# An antibody Fv against a molybdopterin synthase sulfur carrier subunit

How does an antibody grip a surface where greasy side chains sit among charges, amides and exposed backbone? It must cover the nonpolar parts without leaving polar groups stranded. That is the problem posed by this largely helical site on the molybdopterin synthase sulfur carrier subunit from Chloroflexota.

Target: MLILAQVWLPSELQSFSNGQQIVDVVGTSVRQIVNNLDLIFPGIRQELYDEELDQIVGSIAVIVDGETSQLGFLEKVNENSEIHFLPAIGGGIHI

Starting Fv: VH: QVQLQQPGAELVKPGASVKLSCKASGYTSTDYDIHWVKQRPGRGLEWIGRINFDNGIAAYNEKFKSKATLQVDKPSSTAYMQLSSLTSEDSAVYYCARSNLYKTYALDYWGQGTTLTVSS VL: QAVVTQESALTTSPGETVTLTCRSSTGAVTTRNLANWVQEKPDHLFTGLIGGTSNRIPGVPARFSGSLIGDKAALTITGGQTEDEAIYFCALYHGPDLVFGGGTKLTVL

All structures and binding effects here are computed, not measured. Numbering runs sequentially along each chain. Binder residues are marked VH or VL, and unmarked residues belong to the target. Each variant is built on, and compared with, the working design, meaning the best so far.

## VH D54E

Q: Judge the VH D54E variant: does predicted binding drop?

A: No, it climbs. Neither acid makes a steady target contact from this CDR-H2 position. Nearby VH I57 gains packing against N36, so the benefit may be indirect. The swap is kept.

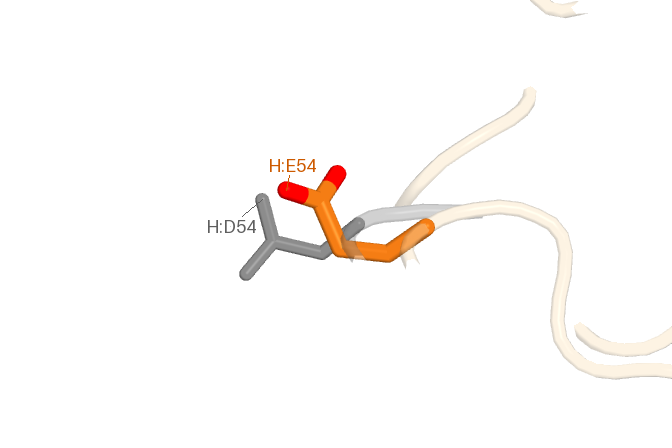
VH D54E, with no target residue near enough to draw; close-ups show old side chains in gray, new ones in orange and target residues in blue. Only one of the repeated predictions is pictured each time, with dashes for its possible hydrogen bonds; the discussion ignores those that don't recur across predictions.

## VH R50T

Q: Is the VH R50T variant predicted to bind less well than the working design?

A: Yes, far weaker binding is predicted. In CDR-H2, VH R50 hydrogen-bonds to the backbone of L39 and I40 and rests against P42. With threonine, no reliable complex emerges, probably because it is too short to reach that backbone.

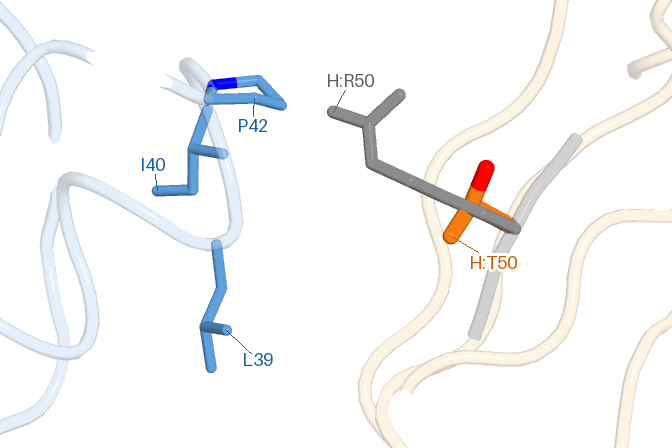
VH R50T laid onto the earlier pose, beside L39, I40 and P42.

## VH R50K

Q: How would you characterise the impact of VH R50K on the bound state?

A: The modelled bound state is stabilised. Lysine retains the hydrogen bond to the L39 backbone but gives up I40 and P42. A long, positive donor seems to suit this spot, though the contacts do not explain why lysine beats arginine. It joins VH E54 in the working design.

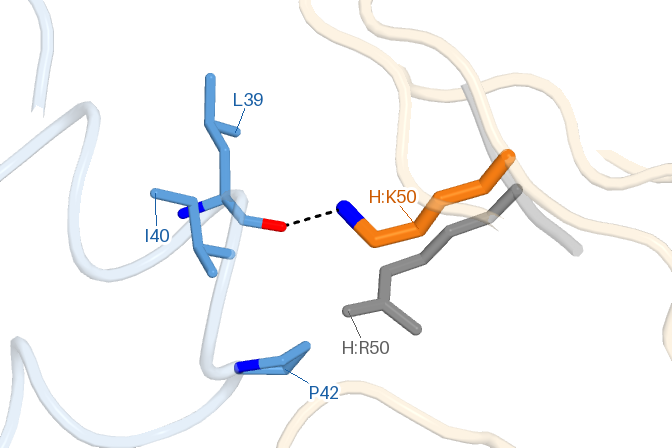
VH R50K beside L39, I40 and P42.

## VH I57V + VL R32K + VL G95P

Q: Would the Fv be expected to bind better or worse after VH I57V + VL R32K + VL G95P?

A: Far worse, the prediction says. Beforehand, VH I57 packs against N36 and L39, and VL G95 in CDR-L3 only grazes the target. VL R32 in CDR-L1 hydrogen-bonds to S15 and the E12 backbone, lies against F16 and forms a salt bridge with E47. The variant has no dependable pose. Lysine may be unable to sustain that network, but the swaps cannot be judged separately here.

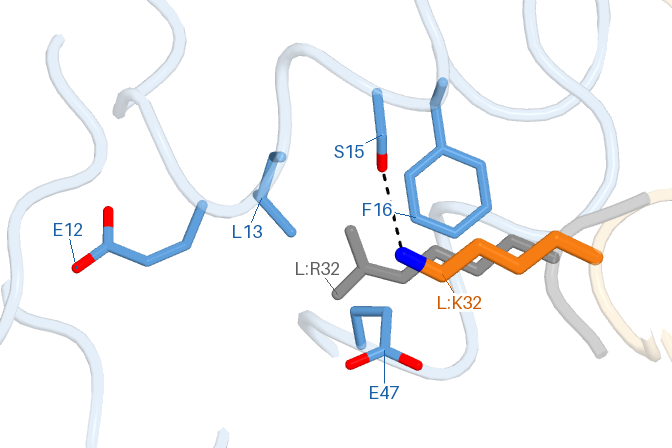
VL R32K beside E12, L13, S15, F16 and E47.

## VH N52Y + VH L101I + VL H94Q

Q: Is the Fv predicted to be a worse binder after VH N52Y + VH L101I + VL H94Q?

A: No, it is predicted to bind better. VH Y52 packs on L39, as the asparagine did. In CDR-H3, VH I101 settles against L39 where leucine only brushed it, and VH Y102 gains contact with L39 too. VL Q94 loses the backbone hydrogen bond that histidine made to N18. Fuller burial of L39 plausibly outweighs that loss, although no single swap can take the credit. All three are carried forward.

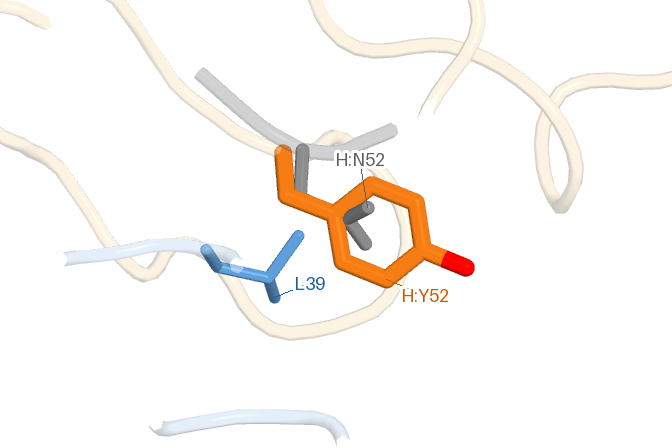
VH N52Y beside L39.

## VH Y52W + VH Y105R + VL P96K

Q: Judge VH Y52W + VH Y105R + VL P96K: does computed binding drop?

A: Yes, predicted binding drops steeply. In the working design, VH Y52 touches L39 and VL P96 touches F41. VH Y105 in CDR-H3 lies across D38, P42 and G43, hydrogen-bonding to D38 and the G43 backbone. No credible pose survives the swaps. New charges beside nonpolar surface could be responsible, as could tryptophan's bulk.

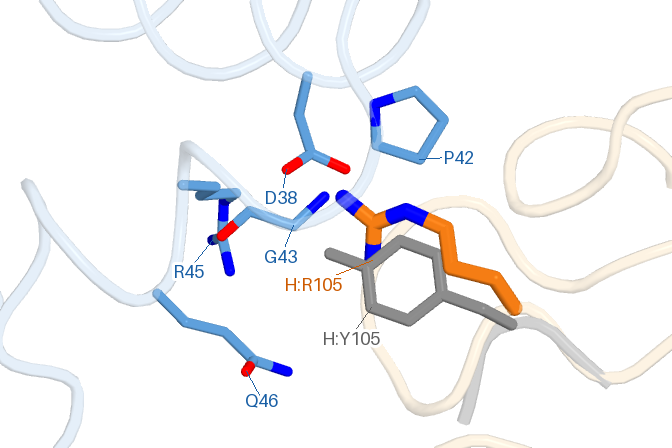
VH Y105R laid onto the earlier pose, beside D38, P42, G43, R45 and Q46.

## VH K103I

Q: Is weaker binding predicted for VH K103I?

A: Yes, much weaker binding is expected. This CDR-H3 lysine bonds with Q46 and E51 in the starting design but hardly touches them in the working design. Such faint contacts do not explain why isoleucine leaves the pose unresolved. Perhaps the charge or the loop's shape matters.

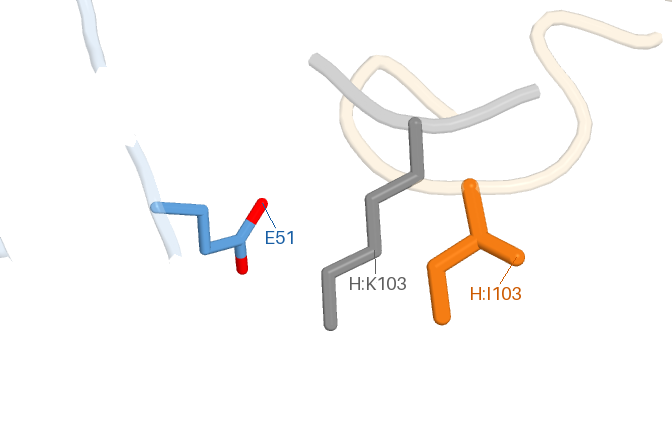
VH K103I laid onto the earlier pose, beside E51.

## VH I101F

Q: What does VH I101F do to the bound state?

A: The computed bound state is strongly destabilised. Phenylalanine still packs on L39, but VH I57 loses its hold on V26, N36 and L39. The larger ring seems to preserve its own contact at the expense of another loop's fit.

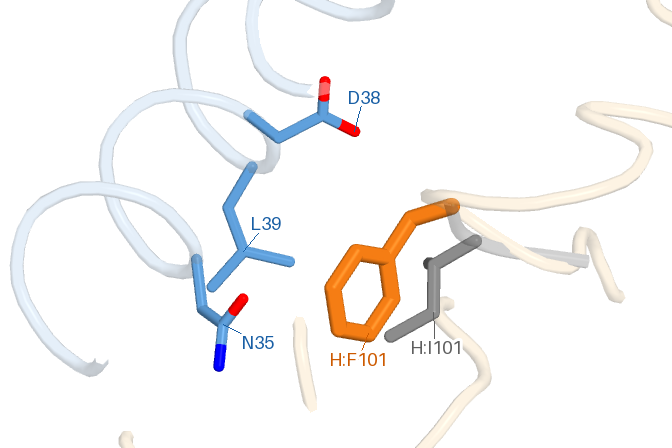
VH I101F beside N35, D38 and L39.

## VH Y105F

Q: Would the Fv be expected to bind better or worse after VH Y105F?

A: Much worse, by prediction. Phenylalanine keeps the ring but lacks the hydroxyl, and the complex can no longer be modelled with confidence. Tyrosine's hydrogen bonds to D38 and the G43 backbone therefore appear to be central to its role.

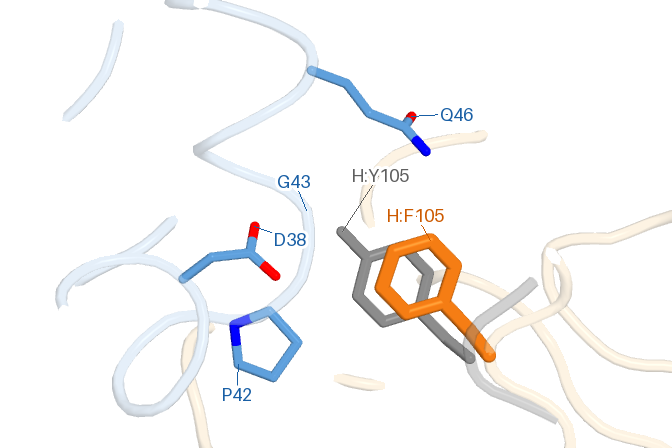
VH Y105F laid onto the earlier pose, beside D38, P42, G43 and Q46.

## VH Y52N + VH I57R + VH Y105F

Q: Is the modelled Fv a worse binder after VH Y52N + VH I57R + VH Y105F?

A: Yes, it is predicted to bind far worse, with no trustworthy pose. The swaps remove a ring from beside L39, put a charge where isoleucine meets V26, N36 and L39, and again delete the hydroxyl near D38. VH Y105F is very damaging alone, so we learn little about the other two.

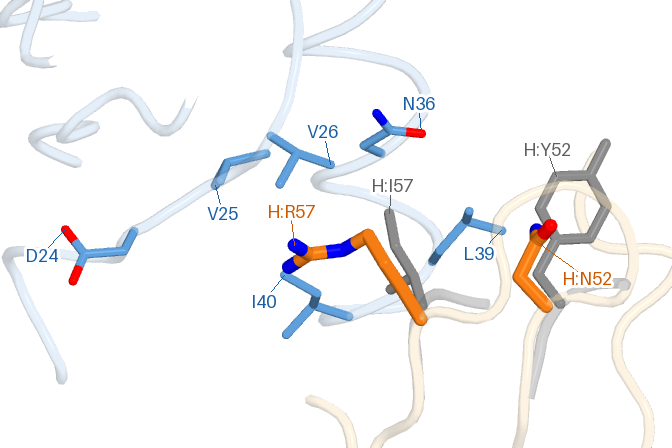
VH I57R and VH Y52N laid onto the earlier pose, beside D24, V25, V26, N36, L39 and I40.

## VH Y102R

Q: Judge VH Y102R: does predicted binding drop?

A: Yes, it drops. This CDR-H3 tyrosine packs against N35, D38, L39 and R45, hydrogen-bonds to the N35 backbone, and reaches Q46 through its own backbone. Arginine keeps only the packing on R45, bringing like charges together, and VH Y105 loses its bond to G43. Lost coverage and repulsion probably both contribute.

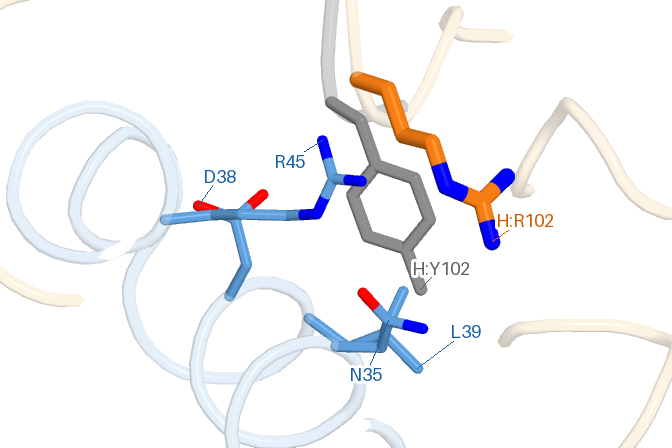
VH Y102R beside N35, D38, L39 and R45.

## VH I57V

Q: With VH I57V on its own, is the variant expected to bind less well?

A: Yes, weaker binding is predicted. Isoleucine spans V26, N36 and L39, whereas valine, one carbon smaller, holds no steady contact. VL L34 gains packing against G43, apparently too little to compensate. This swap may thus explain part of the earlier loss with VL R32K + VL G95P.

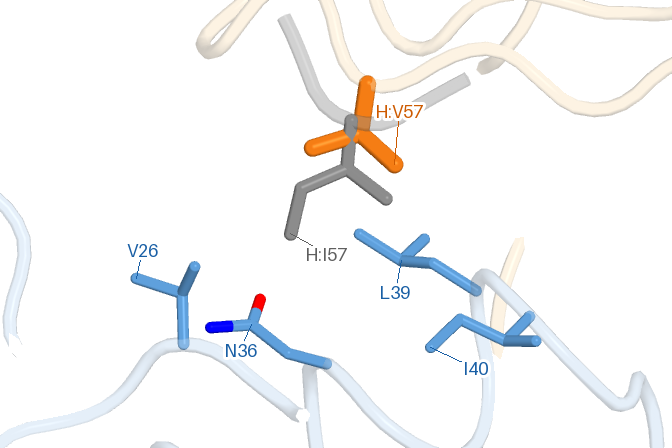
VH I57V beside V26, N36, L39 and I40.

## VL Y93I

Q: How would you characterise the impact of VL Y93I on the bound state?

A: It is greatly destabilised in the model. VL Y93 in CDR-L3 rests on P42, and with isoleucine no convincing pose is found. Aromatic faces pair well with proline rings, and a branched side chain probably cannot offer the same flat surface.

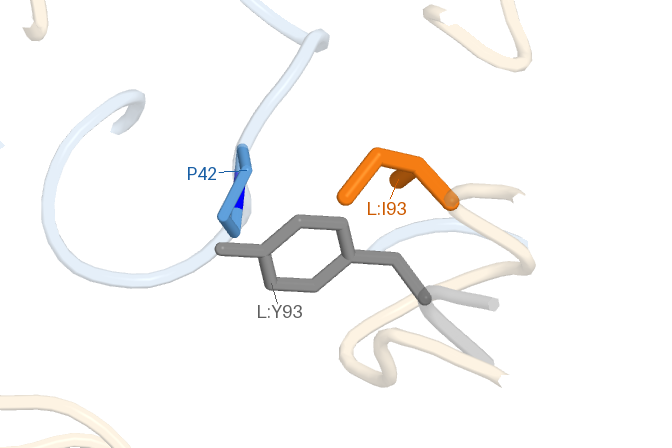
VL Y93I beside P42.

## VH Y102S

Q: Is predicted binding better or worse after VH Y102S?

A: Far worse is the prediction. Serine merely skims R45 and Q46, giving up tyrosine's packing on N35, D38 and L39. A hydroxyl seems of little use here without a ring to cover the helix and carry it outward.

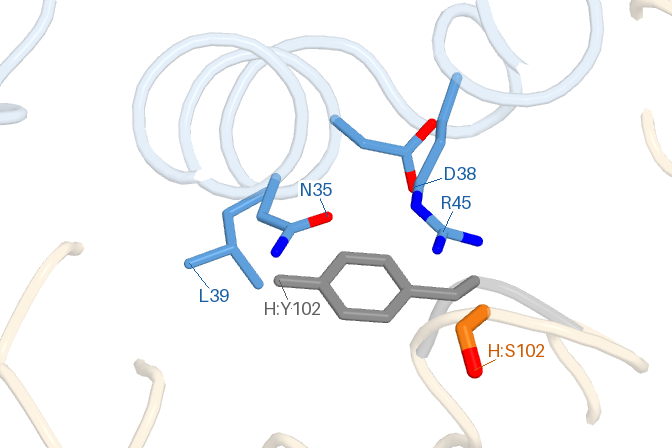
VH Y102S beside N35, D38, L39 and R45.

## VH Y102L

Q: Is the Fv expected to be a worse binder after VH Y102L?

A: Yes, its computed binding is far worse. Leucine packs on N35 and D38 but loses L39, R45 and tyrosine's hydrogen bonds, and VH Y105 again lets go of G43. Nonpolar bulk is apparently not enough. Arginine, the least harmful replacement tried, may owe that to its greater reach.

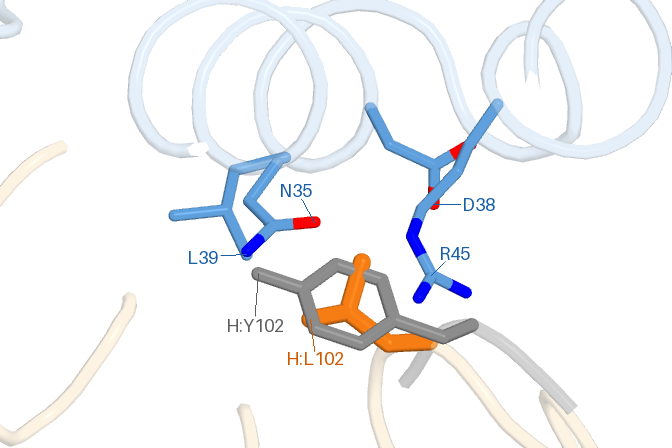
VH Y102L beside N35, D38, L39 and R45.

## VH K50T + VL G95A + VL P96F

Q: Judge VH K50T + VL G95A + VL P96F: does modelled binding drop?

A: Yes, it falls sharply in the prediction, and the pose becomes uncertain. The swaps remove the lysine bonded to the L39 backbone, enlarge a glycine that skirts S15 through N18, and replace the proline against F41. Threonine at VH 50 has already proved costly against arginine, so the VL swaps need not be to blame.

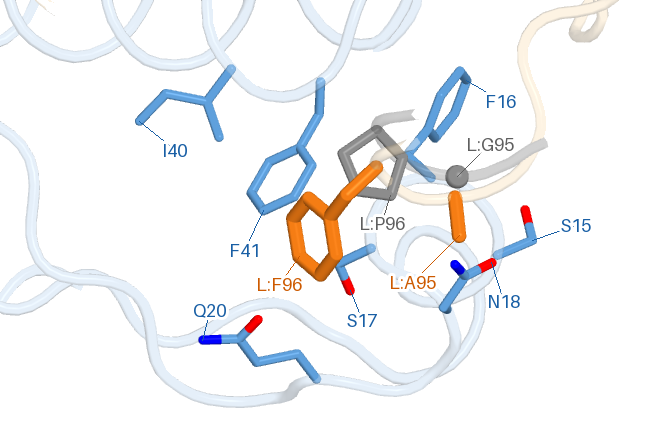
VL P96F and VL G95A laid onto the earlier pose, beside S15, F16, S17, N18, Q20, I40 and F41.

## VH Y52I + VH I101V + VH Y105D

Q: Would weaker binding be expected from VH Y52I + VH I101V + VH Y105D?

A: Yes, far weaker binding is predicted, and no reliable pose appears. Two side chains that cover L39 shrink, while an acid replaces the tyrosine bonded to D38. Poorer packing and repulsion between acids are both plausible, but their shares are unknown.

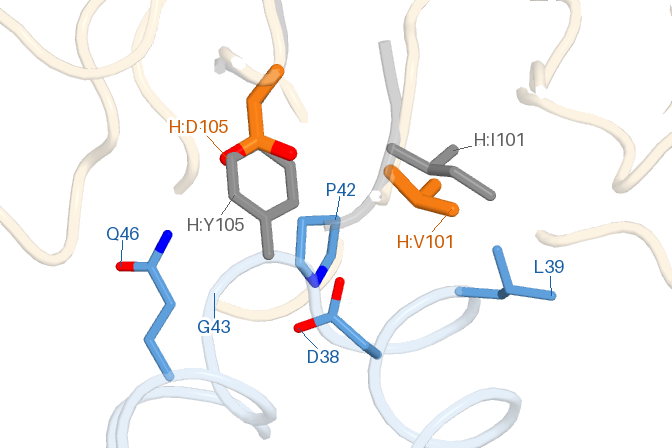
VH Y105D and VH I101V laid onto the earlier pose, beside D38, L39, P42, G43 and Q46.

## VL R32W

Q: What is the impact of VL R32W on the bound state?

A: The predicted bound state is heavily destabilised. Tryptophan packs against S15, F16 and E47 and hydrogen-bonds to E47. Gone, however, are arginine's salt bridge and its bonds to S15 and the E12 backbone. Added packing seems a poor trade for that charged network.

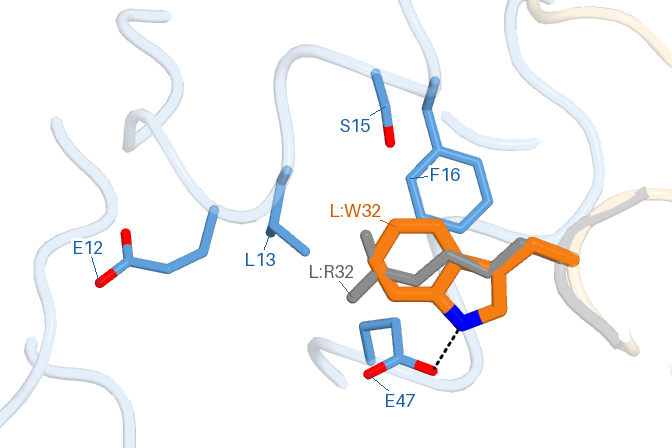
VL R32W beside E12, L13, S15, F16 and E47.

## What this target wants from a binder

The best design carries VH R50K + VH N52Y + VH D54E + VH L101I + VL H94Q. It is predicted to bind far better than the starting Fv, with a confidently modelled interface.

Final Fv: VH: QVQLQQPGAELVKPGASVKLSCKASGYTSTDYDIHWVKQRPGRGLEWIGKIYFENGIAAYNEKFKSKATLQVDKPSSTAYMQLSSLTSEDSAVYYCARSNIYKTYALDYWGQGTTLTVSS VL: QAVVTQESALTTSPGETVTLTCRSSTGAVTTRNLANWVQEKPDHLFTGLIGGTSNRIPGVPARFSGSLIGDKAALTITGGQTEDEAIYFCALYQGPDLVFGGGTKLTVL

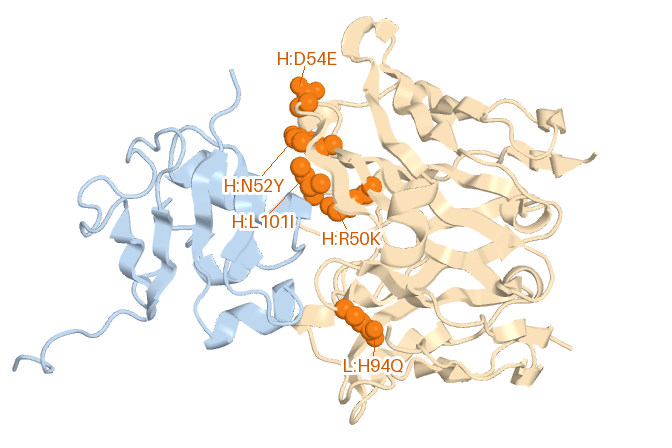
The whole final complex, with the target pale blue, the binder pale orange and side chains changed from the start as orange spheres.

The predictions favor a snug enclosure of L39 by VH Y52, VH I57, VH I101 and VH Y102, with VH K50 donating a hydrogen bond to its backbone. Size matters both ways: avoid a short side chain at VH 50 or VH 57, and avoid crowding VH 101 with a ring.

Along N35 to Q46, they favor tyrosine at VH 102 and VH 105, combining broad packing with hydrogen bonds. From the light chain, they favor an aromatic face at VL 93 against P42, and arginine at VL 32 to link E12, S15 and E47. VH N55, VL L34 and VL P96 also contact the target, though none is tested alone.

They also favor glutamate at VH 54 and lysine at VH 103, despite little direct contact. Above all, the predictions warn against trading a well-placed hydroxyl or charge for a greasier side chain.